# Antibody Fv edits against a Fusobacterium cell surface protein

The target is a cell surface protein from Fusobacterium.

Target sequence: MMLVFWKVLGAISLFNLLKPNQNDSNLNYEIEELKEKVNYLERDKKRSELKKEIKNLKYNISKIDREIDNWDCGVEAPYFQNLCEEVAQLELKLFKLEHKLEHLDSYY

Starting Fv: VH: EVQLVESGGGLVQPGGSLRLSCAASGFFIMARIIHWVRQAPGKGLEWVAAIRPVFGEIYYADSVKGRFTISADTSKNTAYLQMNSLRAEDTAVYYCSRQRLFGPFDVWGQGTLVTVSS VL: DIQMTQSPSSLSASVGDRVTITCRASQDINNYLAWYQQKPGKAPKLLIYSATSLQSGVPSRFSGSRSGTDFTLTISSLQPEDFATYYCQQLYSILTTFGQGTKVEIK

Modelled complex:
Amino acid sequence: MMLVFWKVLGAISLFNLLKPNQNDSNLNYEIEELKEKVNYLERDKKRSELKKEIKNLKYNISKIDREIDNWDCGVEAPYFQNLCEEVAQLELKLFKLEHKLEHLDSYY
Amino acid sequence: EVQLVESGGGLVQPGGSLRLSCAASGFFIMARIIHWVRQAPGKGLEWVAAIRPVFGEIYYADSVKGRFTISADTSKNTAYLQMNSLRAEDTAVYYCSRQRLFGPFDVWGQGTLVTVSS
Amino acid sequence: DIQMTQSPSSLSASVGDRVTITCRASQDINNYLAWYQQKPGKAPKLLIYSATSLQSGVPSRFSGSRSGTDFTLTISSLQPEDFATYYCQQLYSILTTFGQGTKVEIK
């Protein structure tokens, strides 16, 4: 997650980048610009990964729903009960992921 | 095709009891949350109780807690509301409705009238 | 308890008018809000779910919007068949609550 940031700063310590001089002042400005860009890209990556996870979860829920809706055996069957439990647990997981996405969208 | 049908309403004296039924067709109540919602004459919608049959989870509004009992028979695909110690303020049309967790109430029955009167 | 404050309690409007009904939640409920239409003697009918999504079969003149904890149902061009009472409902909690309703009368 911070991999891009640390690769950019590889052999240079943060302490050396903060030492004051005329070249260090320009470099410090560039470091702050890079930090802001890295933070934006990391948030954007988290948002994209979370949207993909939500999409996959919705697909899995719909797949189980179709199996439930087409059920033609008795409702006492353990497999049917397990399907209903699984979809219910996935719905709760979906709520948690959607809440996490909302937090990212309303970040400042 | 997807349907909820309430029954069991009627006239009852204060302190009396009634049992309402909510029969489902076109879907399994095991996979859903079933709610009771009531509406007093000329008033708004008031949530009453919920059951999630797959986990046996049951919830009540404070106004009915201790007097009403919600239950489900998944083999009959039917939910019930046992109403005891009825009061005049319980007079309402009682609807049942279904929900996916955090989803809307997408299917409603047509309601059954309960009148609590001397 | 999550309280839903709906306004106005009633309104009168002419056919073709733009009508706006609002609900305010007492806390953050994300987008877990639905709008219902109820005509006299009938069960409520779902119009909008997830704050902004139009239910299948509902005319496109109905729309929902959200700003924080403020939610709006809009009828862009009121029709005679839109005479009804409208309810919002929070679905963030299993202990769901409804707004008190808005009666829309056609002039």

All structures and outcomes here are computed predictions, and real binding may differ.

## Heavy-chain loops around target Glu91

Design 1 makes H:R52N in CDR-H2 and H:F102P in CDR-H3 (H: and L: mark the binder's heavy and light chains, each numbered sequentially). The result is a large predicted loss against the start. H:Arg52 lies against target Ala88 and forms a salt bridge with Glu91, while the shorter, neutral asparagine holds neither. Proline only grazes target Phe95, where H:Phe102 packs, and L:Tyr92 also loses that ring. Either edit could be responsible, and the start remains the current lead.

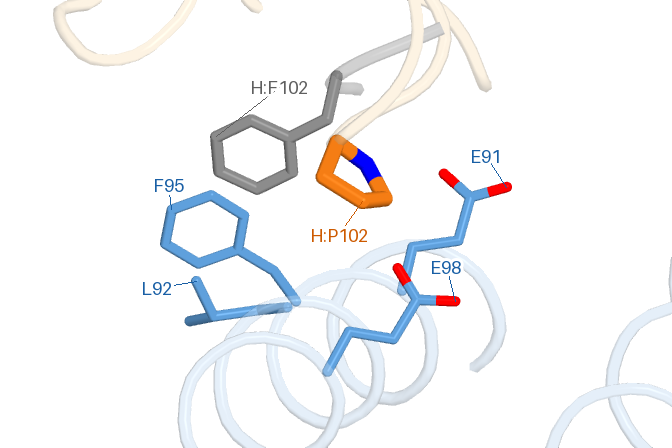
H:F102P beside target Glu91, Phe95 and Glu98, with the old side chain gray, the new one orange and target residues blue. Only one of the repeated predictions is pictured each time, with dashes for its possible hydrogen bonds; some don't hold up in repeat predictions, and the text doesn't count them.

Design 2, H:L101Y in CDR-H3, brings no clear predicted change and is set aside. Leucine touches target Glu91 and Leu92. Tyrosine contacts Ile61, Val87 and Glu91, hydrogen-bonding to Asp65 and, through its backbone, to Glu91. H:Arg32 gains salt bridges to target Asp65 and Asp69, but H:Arg100 loses its bridge to Glu91, which may offset the additions.

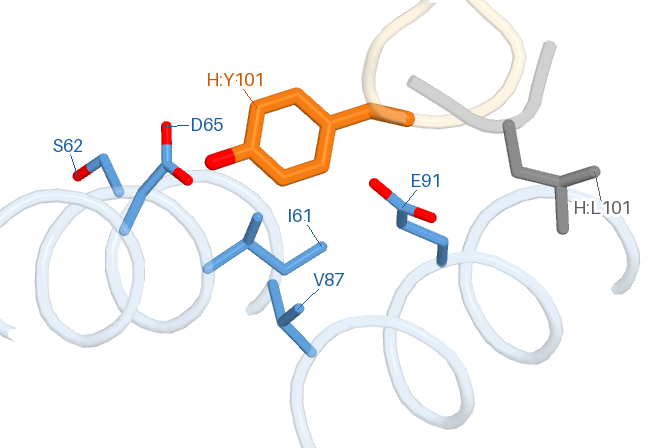
H:L101Y with target Ile61, Asp65, Val87 and Glu91, the old binder overlaid on the new pose.

Design 3 pairs H:R100P with H:F102L in CDR-H3, for a predicted loss. H:Arg100 bridges target Asp65 and Glu91, whereas proline hardly reaches Glu91. H:Leu102 keeps target Phe95 and adds Glu91 and Leu94. Removing a positive charge between two acids is a plausible cost, even with H:Arg32 picking up Asp65 and Asp69, but the edits are not separated.

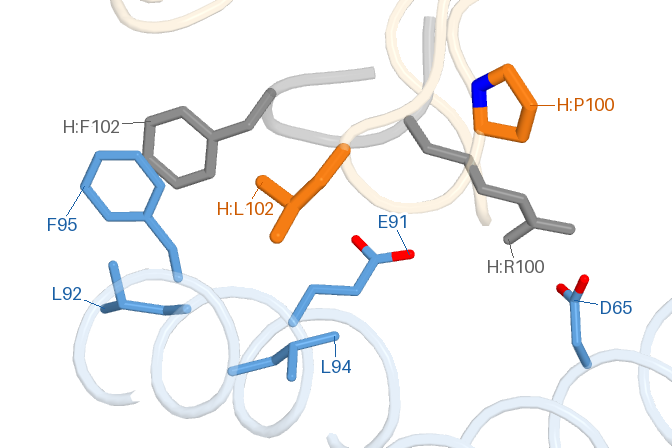
H:R100P and H:F102L near target Asp65, Glu91, Leu94 and Phe95.

## The light chain along target Phe95 to His103

Design 4 introduces L:N30D in CDR-L1 and yields a predicted gain. Like asparagine, aspartate rests against target Glu102, but it adds a hydrogen bond to His99. A carboxylate is a good acceptor for a histidine NH, and this apparently outweighs the like charge on Glu102. This design becomes the current lead.

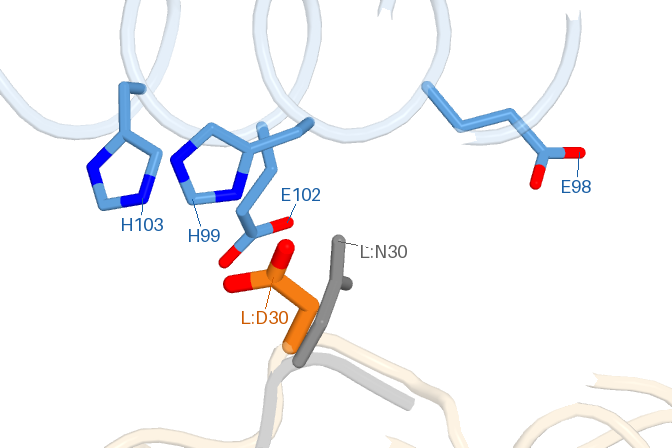
L:N30D with target His99, Glu102 and His103.

With L:Y32I in CDR-L1 and L:Y92Q in CDR-L3, design 5 is predicted to be level with the current lead. Both replacements touch target Phe95, as the tyrosines do. The hydrogen bond from L:Tyr32 to target Glu98 disappears, as does the packing of H:Arg52 on Ala88 and H:Leu101 on Glu91. Covering Phe95 seems not to require rings here, though the tyrosines stay.

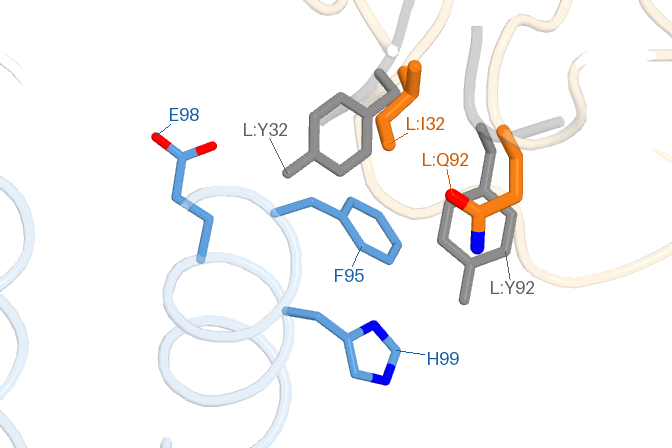
L:Y32I and L:Y92Q around target Phe95, Glu98 and His99.

## The target's Phe80 patch and the helix leading to Phe95

Design 6 combines H:F28Y in CDR-H1 with H:F55L in CDR-H2, and a predicted gain follows. H:Phe28 sits against target Trp71, Val75 and Phe80. Tyrosine covers Ile68, Val75 and Phe80 and hydrogen-bonds to the Trp71 backbone. H:Leu55 keeps phenylalanine's contact with target Ala88 but leaves Glu85, and H:Leu101 leaves Leu92. The new polar anchor may help, as may L:Asp28 no longer lying near target Glu102. Both edits enter the current lead, with their shares unresolved.

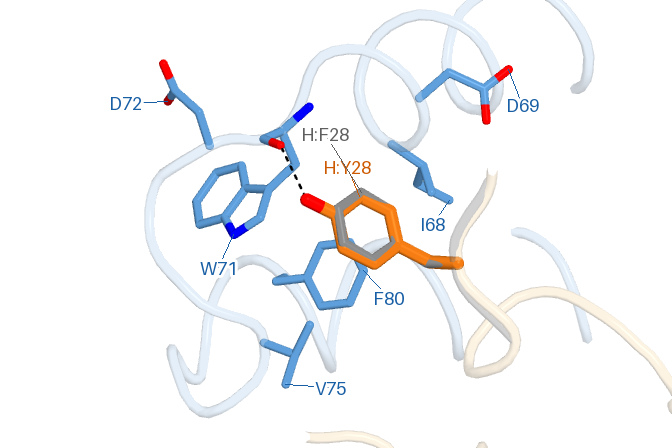
H:F28Y among target Ile68, Trp71, Val75 and Phe80.

Design 7, H:Y28L with L:Y32D, gives a large predicted loss. The complex cannot be placed reliably, so its contacts are unknown. The edits remove one hydrogen-bonding ring from the target's Phe80 patch and another from Phe95 and Glu98. Aspartate might also repel Glu98.

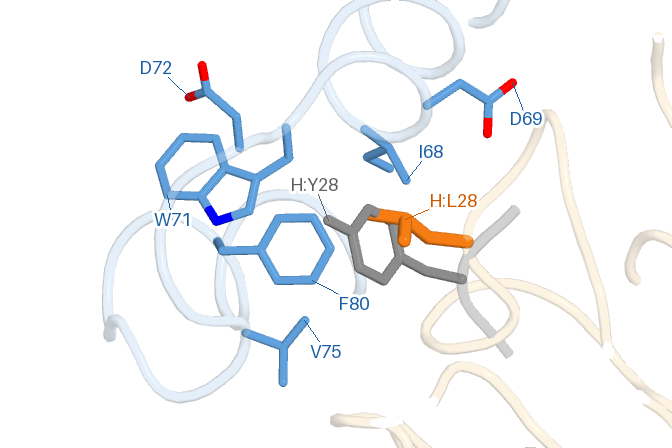
H:Y28L with target Ile68, Trp71, Val75 and Phe80.

H:F102G leaves the prediction essentially unchanged in design 8 and is not kept. Glycine gives up phenylalanine's packing against target Phe95, while H:Leu101 regains Leu92. The ring at H:102 therefore looks dispensable, perhaps because the light chain also covers Phe95.

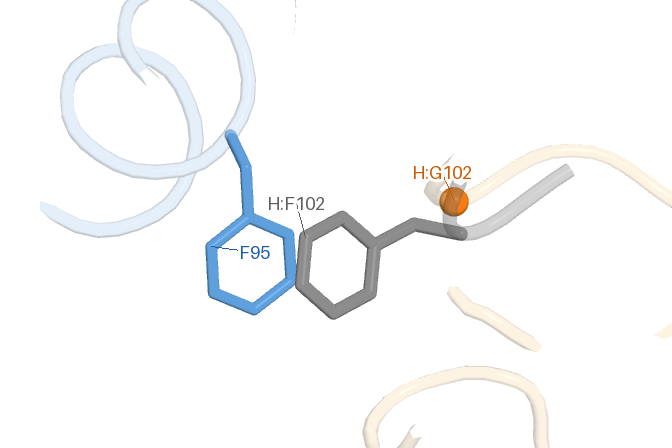
H:F102G beside target Phe95.

Design 9 makes H:Y28S and H:F102L, and the predicted loss is large. No dependable pose emerges to compare with the old contacts at target Phe80 and Phe95. Since H:102 tolerates losing its side chain, suspicion falls on serine being too small for the Phe80 patch, although leucine may carry its own cost.

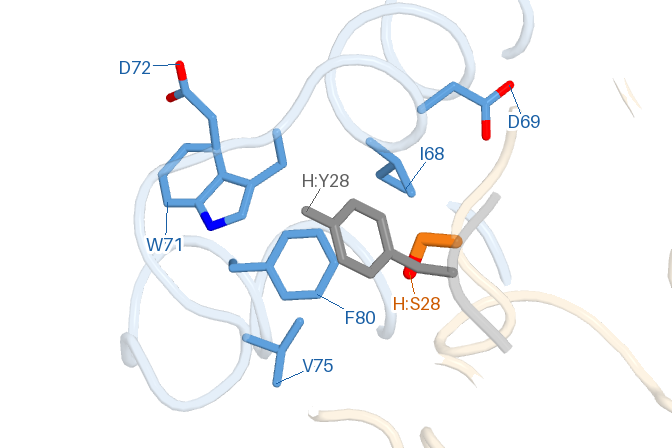
H:Y28S near target Ile68, Trp71, Val75 and Phe80.

In design 10, the CDR-H2 edits H:V54F and H:L55N produce a predicted loss. H:Phe54 retains valine's contacts with target Cys84 and Glu85 and extends to Ala88. H:Asn55 loses leucine's hold on Ala88 and finds no stable partner. H:Met30 gains target Val75, and H:Arg32 bridges Asp65 and Asp69, without rescuing the design. Bulk at H:54 or polarity at H:55 could be the cause.

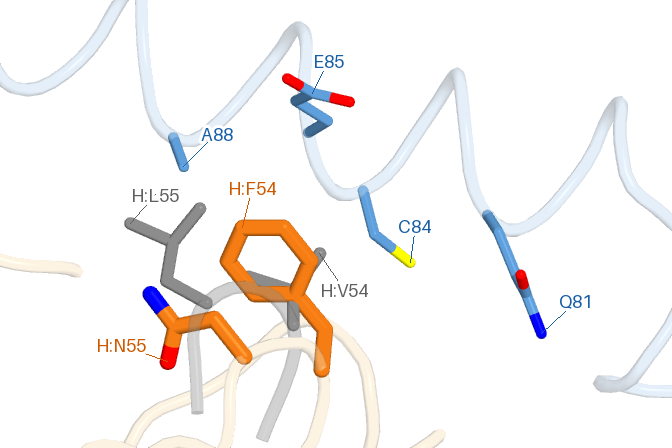
H:V54F and H:L55N along target Cys84, Glu85 and Ala88.

Design 11 joins H:Y28T to L:Y32L and suffers a large predicted loss. Its binding geometry is too uncertain to read. Threonine probably cannot span target Ile68, Val75 and Phe80 as tyrosine does, and leucine's side chain cannot hydrogen-bond to Glu98. The tolerance of L:Ile32 in design 5 points toward H:28 without proving it.

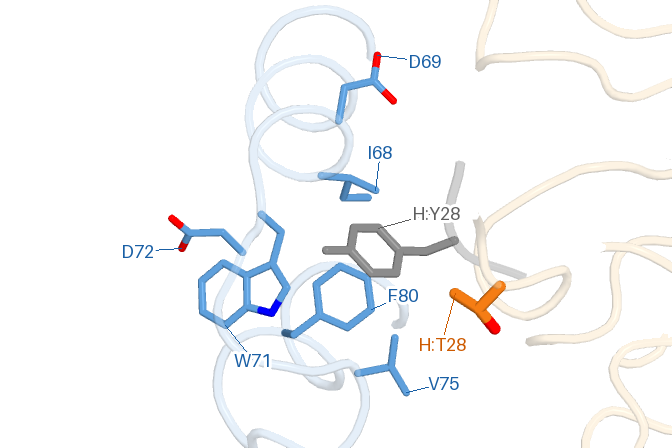
H:Y28T with target Ile68, Trp71, Val75 and Phe80.

H:A31T in CDR-H1 and H:R52K in CDR-H2 make design 12, a large predicted loss. It too has no trustworthy pose. Threonine may crowd the spot where H:Ala31 meets target Ile68. Lysine keeps the charge of H:Arg52 but lacks its flat, branched guanidinium group, which may matter at target Ala88 and Glu91.

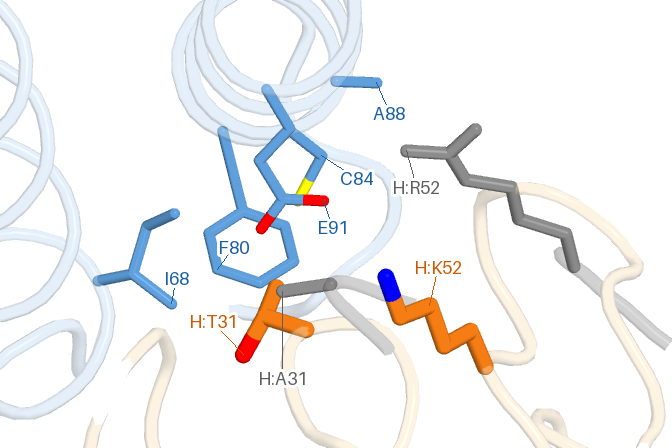
H:A31T and H:R52K with target Ile68, Cys84, Ala88 and Glu91.

Design 13 carries H:Y28H alone and is a predicted tie, so tyrosine stays. Histidine preserves the hydrogen bond to the target's Trp71 backbone and the contact with Phe80, while giving up Ile68 and Val75. A smaller ring with a hydrogen-bond donor appears sufficient to match tyrosine.

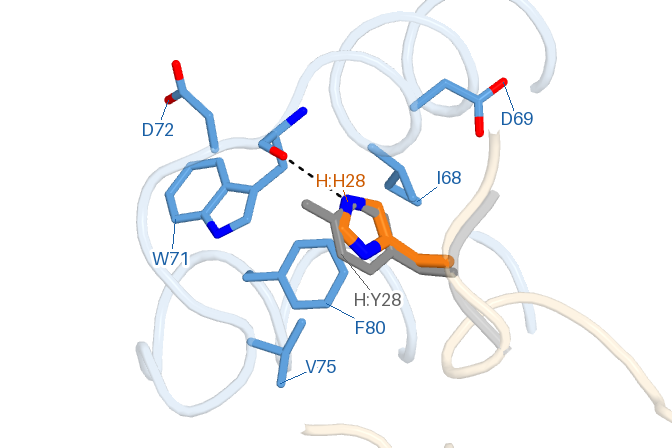
H:Y28H beside target Ile68, Trp71, Val75 and Phe80.

Design 14 brings together H:Y28W and H:F102N for a predicted gain. Tryptophan covers target Ile68, Val75 and Phe80, as tyrosine does, but hydrogen-bonds to the backbone of Ile68 instead of Trp71. H:Asn102 keeps the contact with target Phe95. L:Tyr92 adds target His99, and L:Asp28 is again near Glu102. The broad indole may fill the patch better, though this pair cannot assign credit. Both edits pass into the current lead.

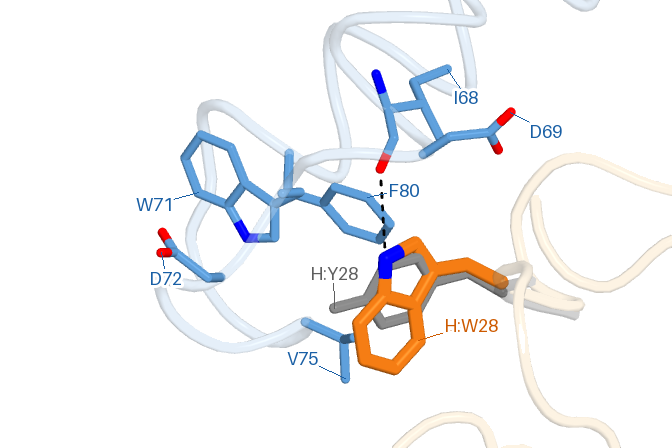
H:Y28W among target Ile68, Trp71, Val75 and Phe80.

Design 15, with H:F27Y in CDR-H1 and L:Y32I, shows neither a predicted gain nor a loss and is not adopted. H:Phe27 only brushes target Asp69, and tyrosine makes no lasting contact there. L:Ile32 stays on target Phe95 without tyrosine's bond to Glu98, again suggesting that this bond contributes little.

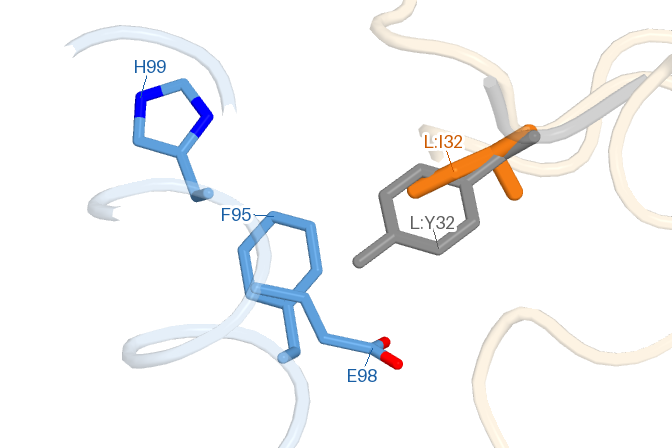
L:Y32I with target Phe95, Glu98 and His99.

For design 16, H:W28Y and L:Y92F, the prediction is about even, and the current lead stands. H:Tyr28 covers the same patch as tryptophan, also touches target Trp71, and moves the hydrogen bond back to that residue's backbone. L:Phe92 keeps target Phe95 and His99 without a hydroxyl. This cautions against crediting tryptophan alone for design 14.

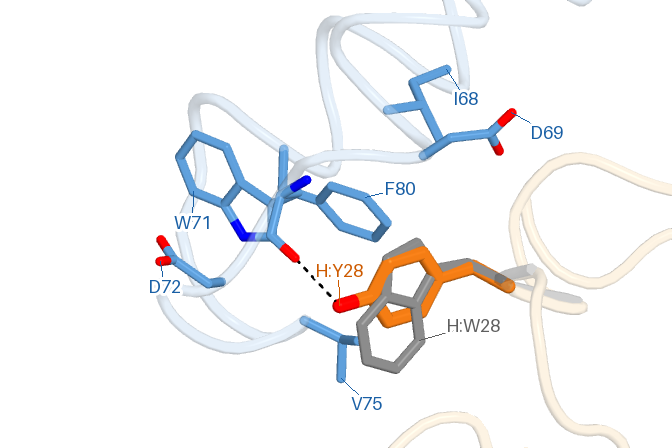
H:W28Y near target Ile68, Trp71, Val75 and Phe80.

Design 17 makes the single edit H:N102I, which results in a predicted loss. Isoleucine keeps asparagine's contact with target Phe95, and adds packing and a hydrogen bond from its own backbone to Glu91. H:Ala31 gains target Cys84, and H:Arg32 bridges to Asp69. These added contacts do not explain the loss.

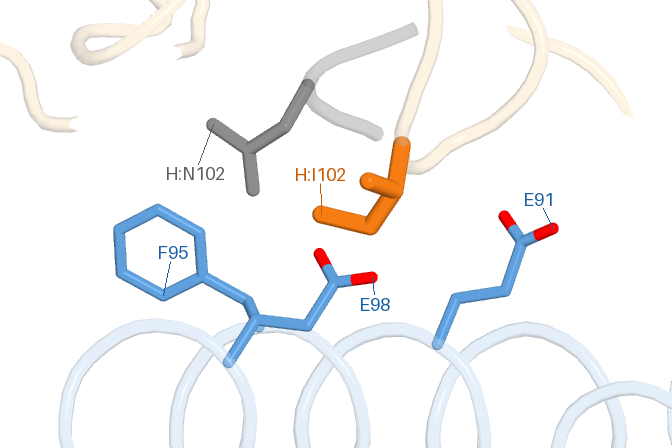
H:N102I beside target Glu91, Phe95 and Glu98.

## The whole interface

Design 14 is the best overall, with a confidently modelled interface and a large predicted gain over the start. It carries H:F28W, H:F55L, H:F102N and L:N30D.

Final Fv: VH: EVQLVESGGGLVQPGGSLRLSCAASGFWIMARIIHWVRQAPGKGLEWVAAIRPVLGEIYYADSVKGRFTISADTSKNTAYLQMNSLRAEDTAVYYCSRQRLNGPFDVWGQGTLVTVSS VL: DIQMTQSPSSLSASVGDRVTITCRASQDIDNYLAWYQQKPGKAPKLLIYSATSLQSGVPSRFSGSRSGTDFTLTISSLQPEDFATYYCQQLYSILTTFGQGTKVEIK

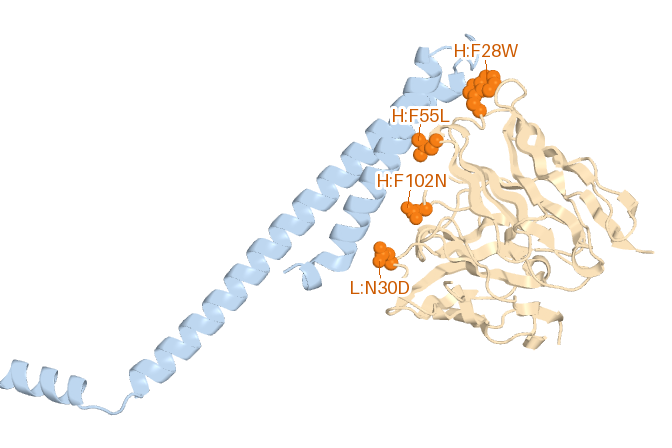
The final complex, with the target pale blue, the binder pale orange and side chains that differ from the start as orange spheres.

The predictions favor an aromatic side chain at H:28 that covers the target's Ile68, Val75 and Phe80 patch and hydrogen-bonds to nearby backbone. Tryptophan, tyrosine and histidine all serve. Beside it, the best design has nonpolar H:Met30, H:Ala31, H:Val54 and H:Leu55 against target Ile68 and the helix from Phe80 to Ala88. Arginines at H:32, H:52 and H:100 meet the acidic middle of the site, Asp65 and Glu91.

On the light chain, the predictions favor aspartate at L:30, facing target His99 and His103, while L:Arg66 pairs with Glu102. L:32 and L:92 cover target Phe95 but need not be tyrosines. At H:102, glycine matches phenylalanine, and asparagine is preferred to isoleucine.

The edits to avoid otherwise come from pairs, so their individual costs are uncertain: leucine, serine or threonine at H:28, replacement of H:Arg52 or H:Arg100, proline at H:100 or H:102, and a bulky H:54 together with a polar H:55. Extra contacts alone do not ensure a predicted gain on this target.